The starting design is an 89-residue minibinder, rich in β-strands, that has no reliably predicted way of sitting on its target, 7,8-dihydroneopterin aldolase from Bacteroidota.

Target sequence: MKGVVKIKNMRVYAFHGCLKEESKIGGDYLVNLRAYCNLAAAAETDSLEETANYTQLAKIITKEMATKSKLLESVAKRIINSCLKDVKVVERVVVEISKINPPINADVEAVMVLLEGRRS

Starting binder: GERARVRITPHPKRGAALVNAVSEDGKRFAVAFVPLSNVSASDDGVVRFRDVKLRYADGSERTVDFTVPKVPDFLTRDGRTEVFNVRLQ

The two are predicted to dock like this:
């Protein structure tokens, strides 16, 4: 039995980016995550340990977003790797990180990276 | 003064606001990080931004003032973004 646990539009304040002001002042981010899980064991055993814990996934996002990076791809990779390492039932993670109102010379609402990782 | 559209995101816990500006013709873009000590609200219904140091893509800078209409909780709530049409002074 396959399932998906989703975190939608998690608001995070973080200090990523290449500008000095970004690392000092920070900015607003949205994180979207989909965790693709094998839930066959959880469905048979009614066990919390056999399901994807969305509270644990949110804690991973919070922790990895708190560590500054110049590139959002680096943060996304850390989130994916931590989810796959720490959440046993997760087989594939898709994460989208949006920097809201980015300090760039373009009229945009956000810039976004989307990365995917699988258990290998 | 030159007209522009500004997107303003205050960060009161950090004492600053991010300003993204685009010229009226849509061709010039600038950013500024404005200390909130340079931002004041008045009883006449406006919020004044003073000594805003706009940095353009070509590296040029221009220091401007502008005003925006007062919006409830705008300057006191982190991450609340508002868009205004302003005249740069």
């Amino acid at each position: 039995m396959k399932g998906v646990v989703k975190i939608k539009n998690m608001r995070v304040y973080a200090f990523h980016g290449c500008l000095k002001e970004e690392s000092k002042i920070g900015g607003d981010y949205l994180v979207n995550l989909r965790a693709y899980c094998n839930l066959a064991a959880a469905a048979e055993t009614d066990s919390l340990e056999e399901t994807a814990n969305y509270t644990q996934l949110a804690k991973i996002i919070t922790k990895e977003m708190a560590t500054k990076s110049k590139l959002l791809e680096s943060v996304a990779k850390r989130i994916i790797n931590s989810c796959l390492k720490d959440v046993k039932v997760v087989e594939r993670v898709v994460v989208e990180i949006s920097k809201i109102n980015p300090p760039i010379n373009a009229d945009v609402e956000a810039v976004m990276v989307l990365l995917e990782g699988r258990r290998s | 003064g030159e007209r522009a559209r500004v997107r303003i995101t205050p960060h009161p816990k950090r004492g600053a606001a991010l300003v993204n500006a685009v010229s009226e013709d849509g061709k010039r873009f600038a950013v500024a990080f404005v200390p909130l000590s340079n931002v004041s609200a008045s009883d006449d219904g406006v919020v004044r931004f003073r000594d805003v140091k706009l940095r353009y893509a070509d590296g040029s800078e221009r220091t401007v003032d502008f005003t925006v209409p007062k919006v409830p909780d705008f300057l006191t709530r982190d991450g609340r973004t508002e868009v205004f049409n302003v005249r740069l002074q």

Every structure here is a prediction, and each effect comes from comparing computed interfaces, not from measurement. Each mutant carries one swap in the binder and is judged against the baseline, the best design up to that point.

## Mutant 1: A57M

What happens when A57M puts a long, flexible methionine in place of a small alanine in a binder loop?

Result: Predicted affinity stays about the same, and the starting design remains the baseline. Neither version settles into a dependable position, so no contact can be assigned to the added atoms.

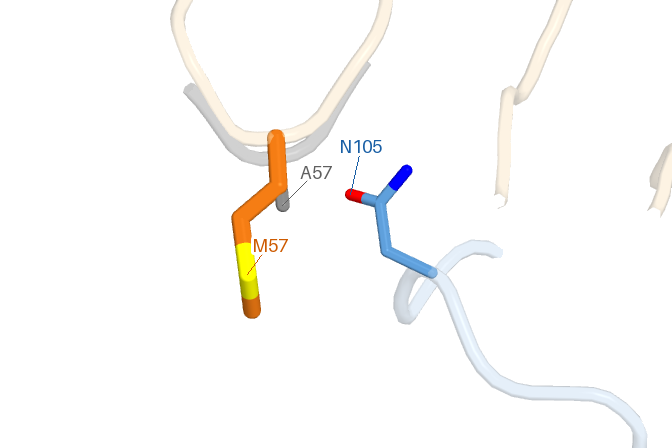
A57M near target N105, with the old side chain in gray, the new one in orange and the target in blue. The close-ups each come from a single predicted structure, whose polar contacts are dashed; some don't hold up in repeat predictions, and the text doesn't count them.

## Mutant 2: A30T

Threonine generally suits β-strands. How does A30T fare in the binder's third strand?

Result: Predicted affinity decreases, so alanine stays. The binder's placement is uncertain before and after, which leaves the loss unexplained. A residue that suits a strand need not suit the complex.

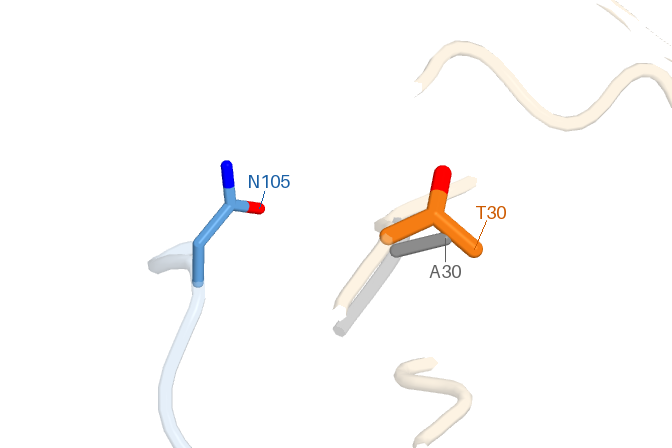
A30T, shown with target N105.

## Mutant 3: F33H

Further along that strand, F33H trades a phenyl ring for a smaller, more polar one. Which way does the prediction move?

Result: The swap decreases predicted affinity and is dropped. Losing nonpolar surface may matter, but there is no trustworthy docking against which to check the idea.

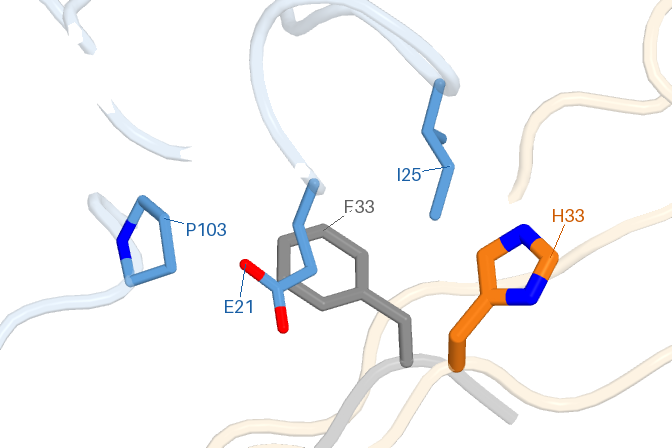
F33H beside target E21, I25 and P103.

## Mutant 4: N20Y

What does N20Y do by replacing a compact amide on the second strand with a large aromatic ring?

Result: Predicted affinity decreases, and asparagine is kept. With the arrangement of the two proteins unresolved, no particular contact can be blamed.

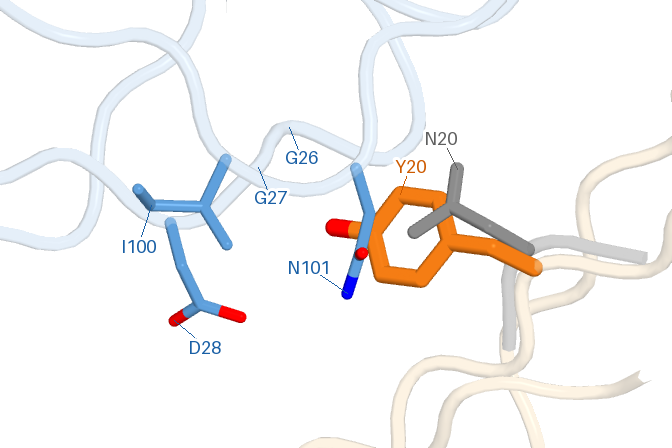
N20Y with target G26, G27, D28, I100 and N101, the old binder overlaid on the new pose.

## Mutant 5: R5H

R5H shortens a side chain on the first strand and removes most of its positive charge. Does that matter?

Result: It does, as predicted affinity decreases. Either reach or charge could be responsible, since neither complex is defined well enough to tell. Arginine stays.

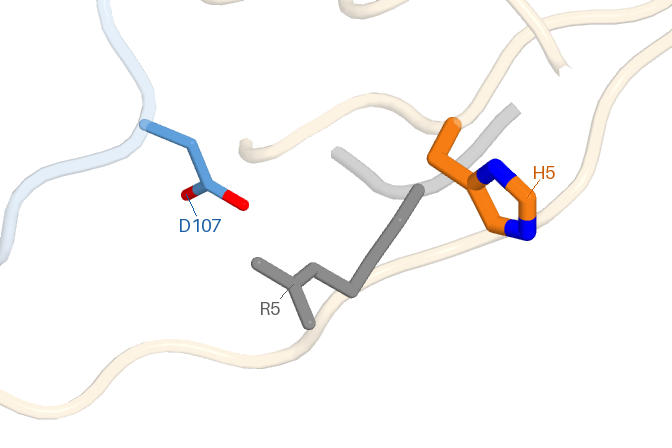
R5H next to target D107.

## Mutant 6: N20W

Back on the second strand, does the double ring of N20W behave differently from tyrosine?

Result: Here too predicted affinity decreases, and the swap is discarded. Both aromatic replacements lose to asparagine, which suggests a preference for something small and polar, although the docking remains unsettled.

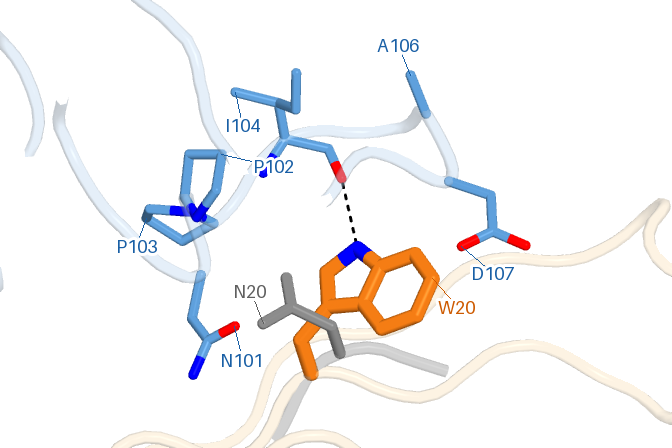
N20W among target N101, P102, P103, I104, A106 and D107.

## Mutant 7: R7L

What follows when R7L exchanges a charged side chain on the first strand for a hydrophobic one?

Result: A decrease in predicted affinity leaves the baseline as it is. Leucine's side chain cannot form salt bridges or hydrogen bonds, but without a reliable placement that is only a possible cause.

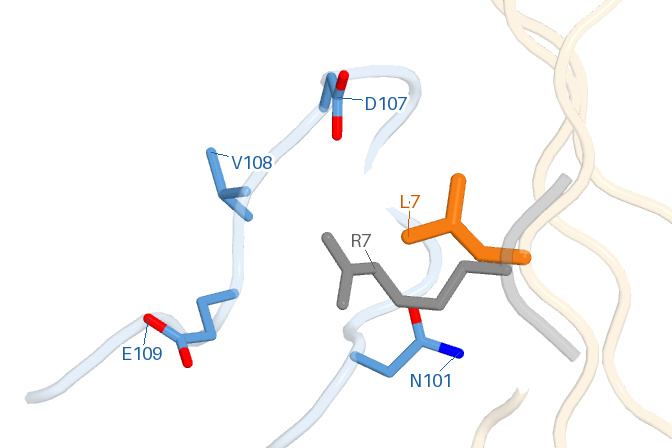
R7L with target N101, D107, V108 and E109.

## Mutant 8: T9A

On the same strand, T9A trims away a hydroxyl and a methyl group. What is the effect?

Result: Predicted affinity decreases, so threonine is retained. Its hydrogen bonding or its preference for strands might count, and the uncertain structures cannot separate the two.

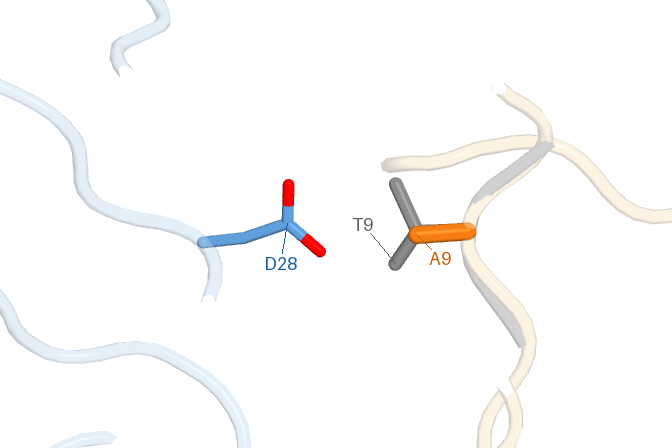
T9A near target D28, with the old binder superimposed on the new pose.

## Mutant 9: F29S

How much changes when F29S replaces a whole aromatic ring on the third strand with a small polar group?

Result: Predicted affinity is essentially unchanged, and the swap is not adopted. Neither version finds a definite seat on the target, so this says little about what the ring could do in a settled interface.

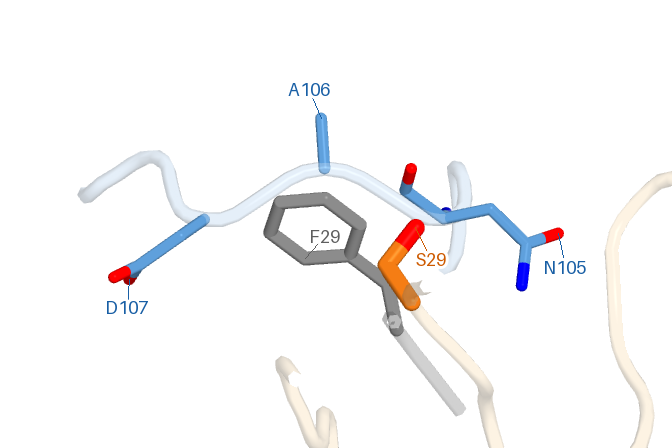
F29S alongside target N105, A106 and D107.

## Mutant 10: A57S

Returning to the loop, what does A57S do by adding just a hydroxyl?

Result: Predicted affinity holds roughly level, and the binder's position is still in doubt. Alanine, methionine and serine perform much alike here, and the starting design continues as the baseline.

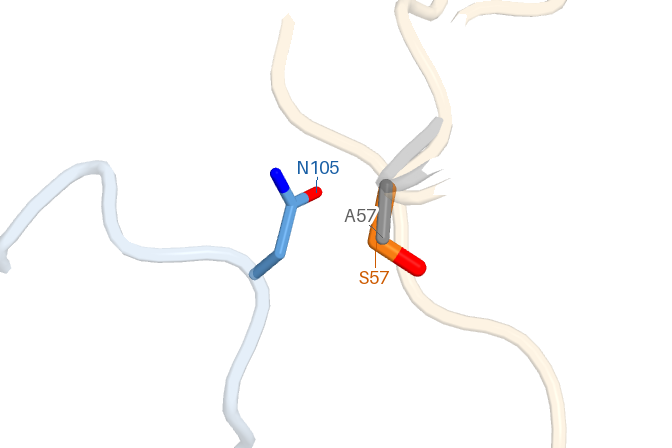
A57S close to target N105.

## Mutant 11: V31Y

V31Y puts a tyrosine where the third strand has a short, branched valine. How does the design respond?

Result: Predicted affinity increases, and this mutant becomes the baseline. The binder now takes up a well-defined position, with its Y31 resting against target L19, P103 and N105.

A broad ring is a good partner for leucine and proline, and it can also lie against an amide. Tyrosine plausibly spans a patch that valine is too short to cover, giving the binder an anchor.

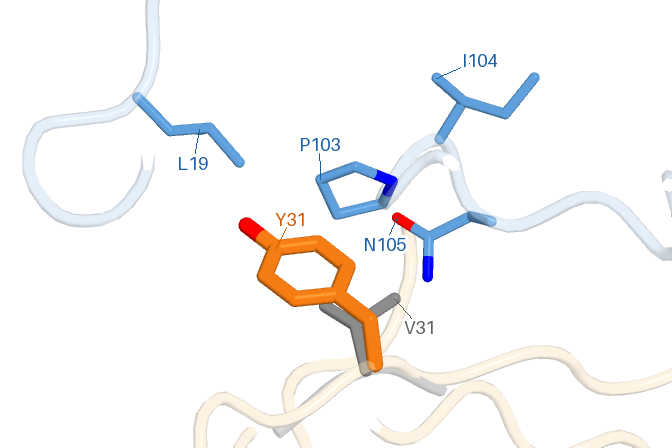
V31Y with target L19, P103, I104 and N105.

## Mutant 12: I8N

With V31Y in place, what comes of I8N, which makes a hydrophobic position on the first strand polar?

Result: Predicted affinity decreases, and isoleucine stays. Binder I8 only grazes target N101, and asparagine makes no lasting contact at all. Elsewhere, binder V22 comes to lie against target D107, binder L18 leaves target N101, and binder D78 moves away from the similarly charged target D28.

Such scattered changes suggest that isoleucine matters more for supporting the binder's shape than for touching the target.

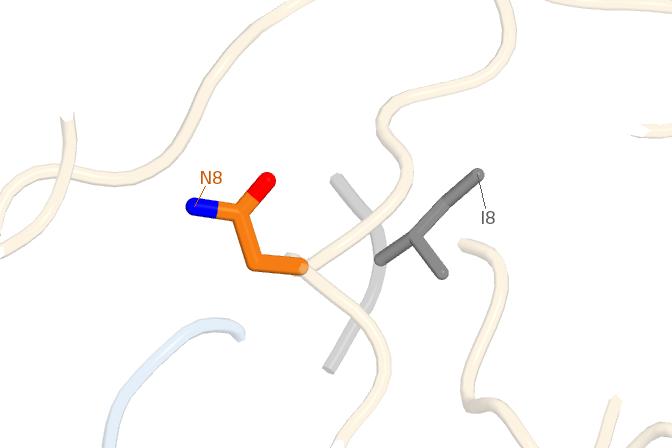
I8N with the old binder overlaid on the new pose, and no target residue near enough to draw.

## Mutant 13: I8Y

Does the same position respond differently to I8Y, which supplies a larger, mostly nonpolar side chain?

Result: Again predicted affinity decreases, so the V31Y baseline stands. Tyrosine merely brushes target N101, as isoleucine does, and binder D78 gains a backbone hydrogen bond with target R11.

These contacts do not account for the loss. Since both asparagine and tyrosine do worse, isoleucine's branched aliphatic shape may simply fit the binder better.

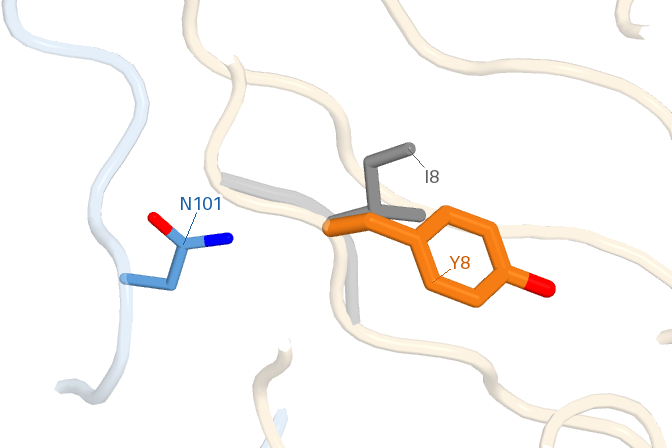
I8Y near target N101.

## Mutant 14: F33Y

F33Y adds a single hydroxyl to a ring two places along from binder Y31. What difference does it make?

Result: Predicted affinity increases greatly, making V31Y/F33Y the baseline. The ring lies against target E21, I25 and P103 both before and after. The differences appear elsewhere: binder R14 gains a hydrogen bond to the backbone of target K24, binder L18 loses contact with target N101, and binder D78 no longer sits near the negative charge of target D28.

Tyrosine keeps the six-membered ring that histidine lacks, and its polar tip may suit a patch bordered by glutamate, letting the binder settle differently. That is an inference, because the ring's own partners do not explain so large a gain. Separating the two aspartates is no guarantee either, as I8N does that too.

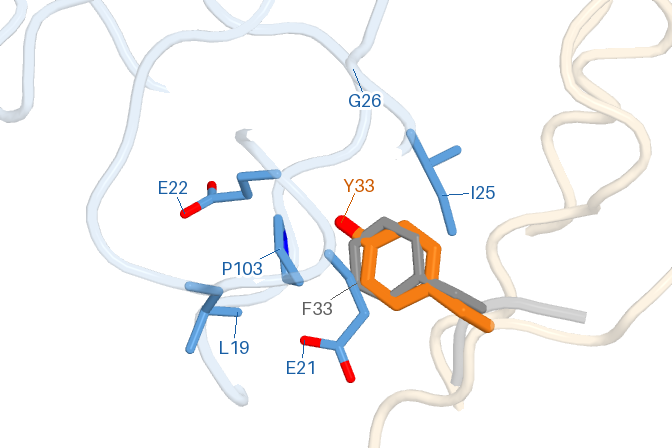
F33Y among target L19, E21, E22, I25, G26 and P103.

## Mutant 15: H11K

What happens when H11K replaces a histidine on the first strand with a flexible, positively charged lysine?

Result: The swap increases predicted affinity and joins the baseline, now H11K/V31Y/F33Y. Histidine leans on target Y13. Lysine preserves that contact and adds a salt bridge to target D28.

Its hydrocarbon stem can lie along an aromatic ring while its charged end reaches a carboxylate. The gain probably comes from adding a charge pair without giving up the packing.

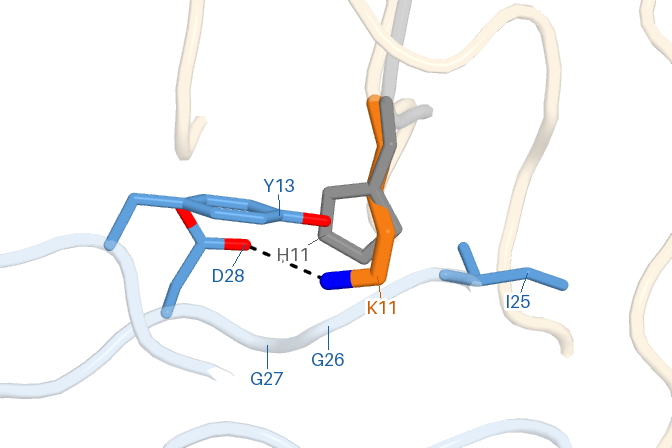
H11K with target Y13, I25, G26, G27 and D28.

## Mutant 16: Y31T

Y31T keeps a hydroxyl on the third strand but carries it on a short, branched side chain. How does that compare?

Result: Predicted affinity decreases sharply, and tyrosine is kept. Where the ring meets target L19, P103 and N105, threonine reaches only P103. Binder R7 also loses its backbone hydrogen bond with target N101 and its contact with target E109, while binder L18 comes off target P103. A new hydrogen bond from binder T81 to target N101 does not make up for this.

Threonine is close to valine in shape, and both do worse than tyrosine. The ring's breadth therefore seems to help hold the wider interface in position.

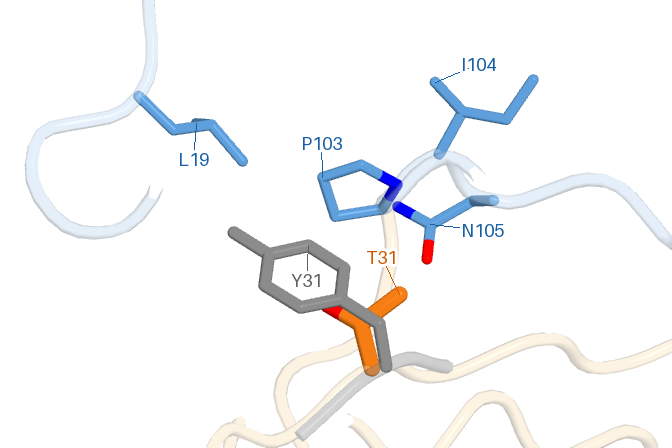
Y31T beside target L19, P103, I104 and N105.

## Mutant 17: R14D

In a binder loop, R14D turns a long positive side chain into a short negative one. What does the prediction say?

Result: There is a large decrease in predicted affinity, so arginine remains. It stretches across target Y13, F15 and I25 and hydrogen bonds to the backbone of target K24 and I25. Aspartate still touches I25 and forms a hydrogen bond to Y13, but loses the aromatic packing and the backbone bonds.

Arginine can donate hydrogen bonds to backbone carbonyls, which a charged aspartate cannot. Lost reach and reversed charge may both contribute, and this swap does not separate them.

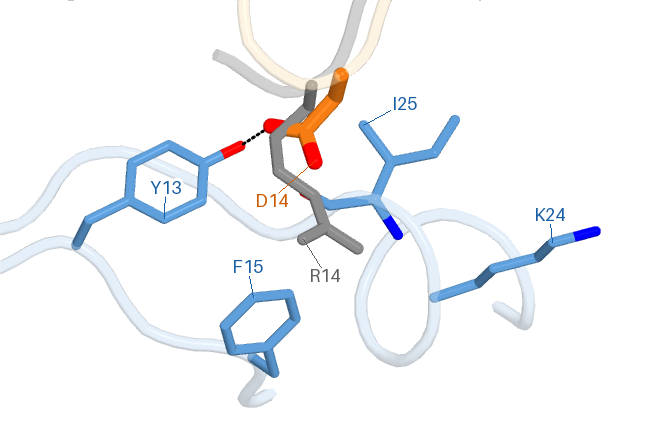
R14D with target Y13, F15, K24 and I25.

## The best design

The best design overall is H11K/V31Y/F33Y. Its predicted affinity is far higher than that of the start, and its interface is modelled with confidence.

Final binder: GERARVRITPKPKRGAALVNAVSEDGKRFAYAYVPLSNVSASDDGVVRFRDVKLRYADGSERTVDFTVPKVPDFLTRDGRTEVFNVRLQ

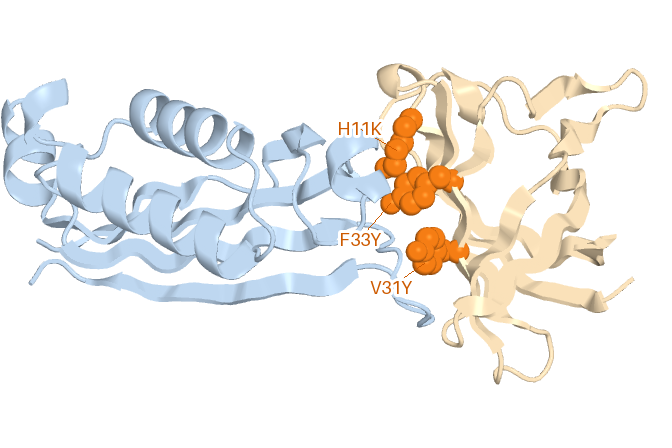
The whole final complex, with the target in pale blue, the binder in pale orange and the side chains of H11K/V31Y/F33Y as orange spheres.

## What this target wants

The predictions favor tyrosines at binder positions 31 and 33. Both meet target P103, with the first also covering L19 and N105 and the second E21 and I25. They also favor long, positive side chains at binder positions 11 and 14: lysine to pair with target D28, and arginine to lie across target Y13, F15 and I25 while bonding to the backbone.

The target loop from N101 to E109 takes several polar partners. In the final model, binder R5 and R7 form salt bridges with target D107, binder T9 and N20 hydrogen bond to target N101, and R7 and N20 also bond to the loop's backbone. This may explain the earlier losses at those positions, although they occur before the binder has a definite placement. Binder L18, F29, R55, A57 and D78 complete the interface, but no swap establishes their importance.

The predictions argue against short side chains at binder position 31, histidine at 33, aspartate at 14, bulky aromatics at 20, and stripping the charge or hydroxyl from 5, 7 or 9. They also favor keeping isoleucine at position 8, even though it has little direct contact with the target.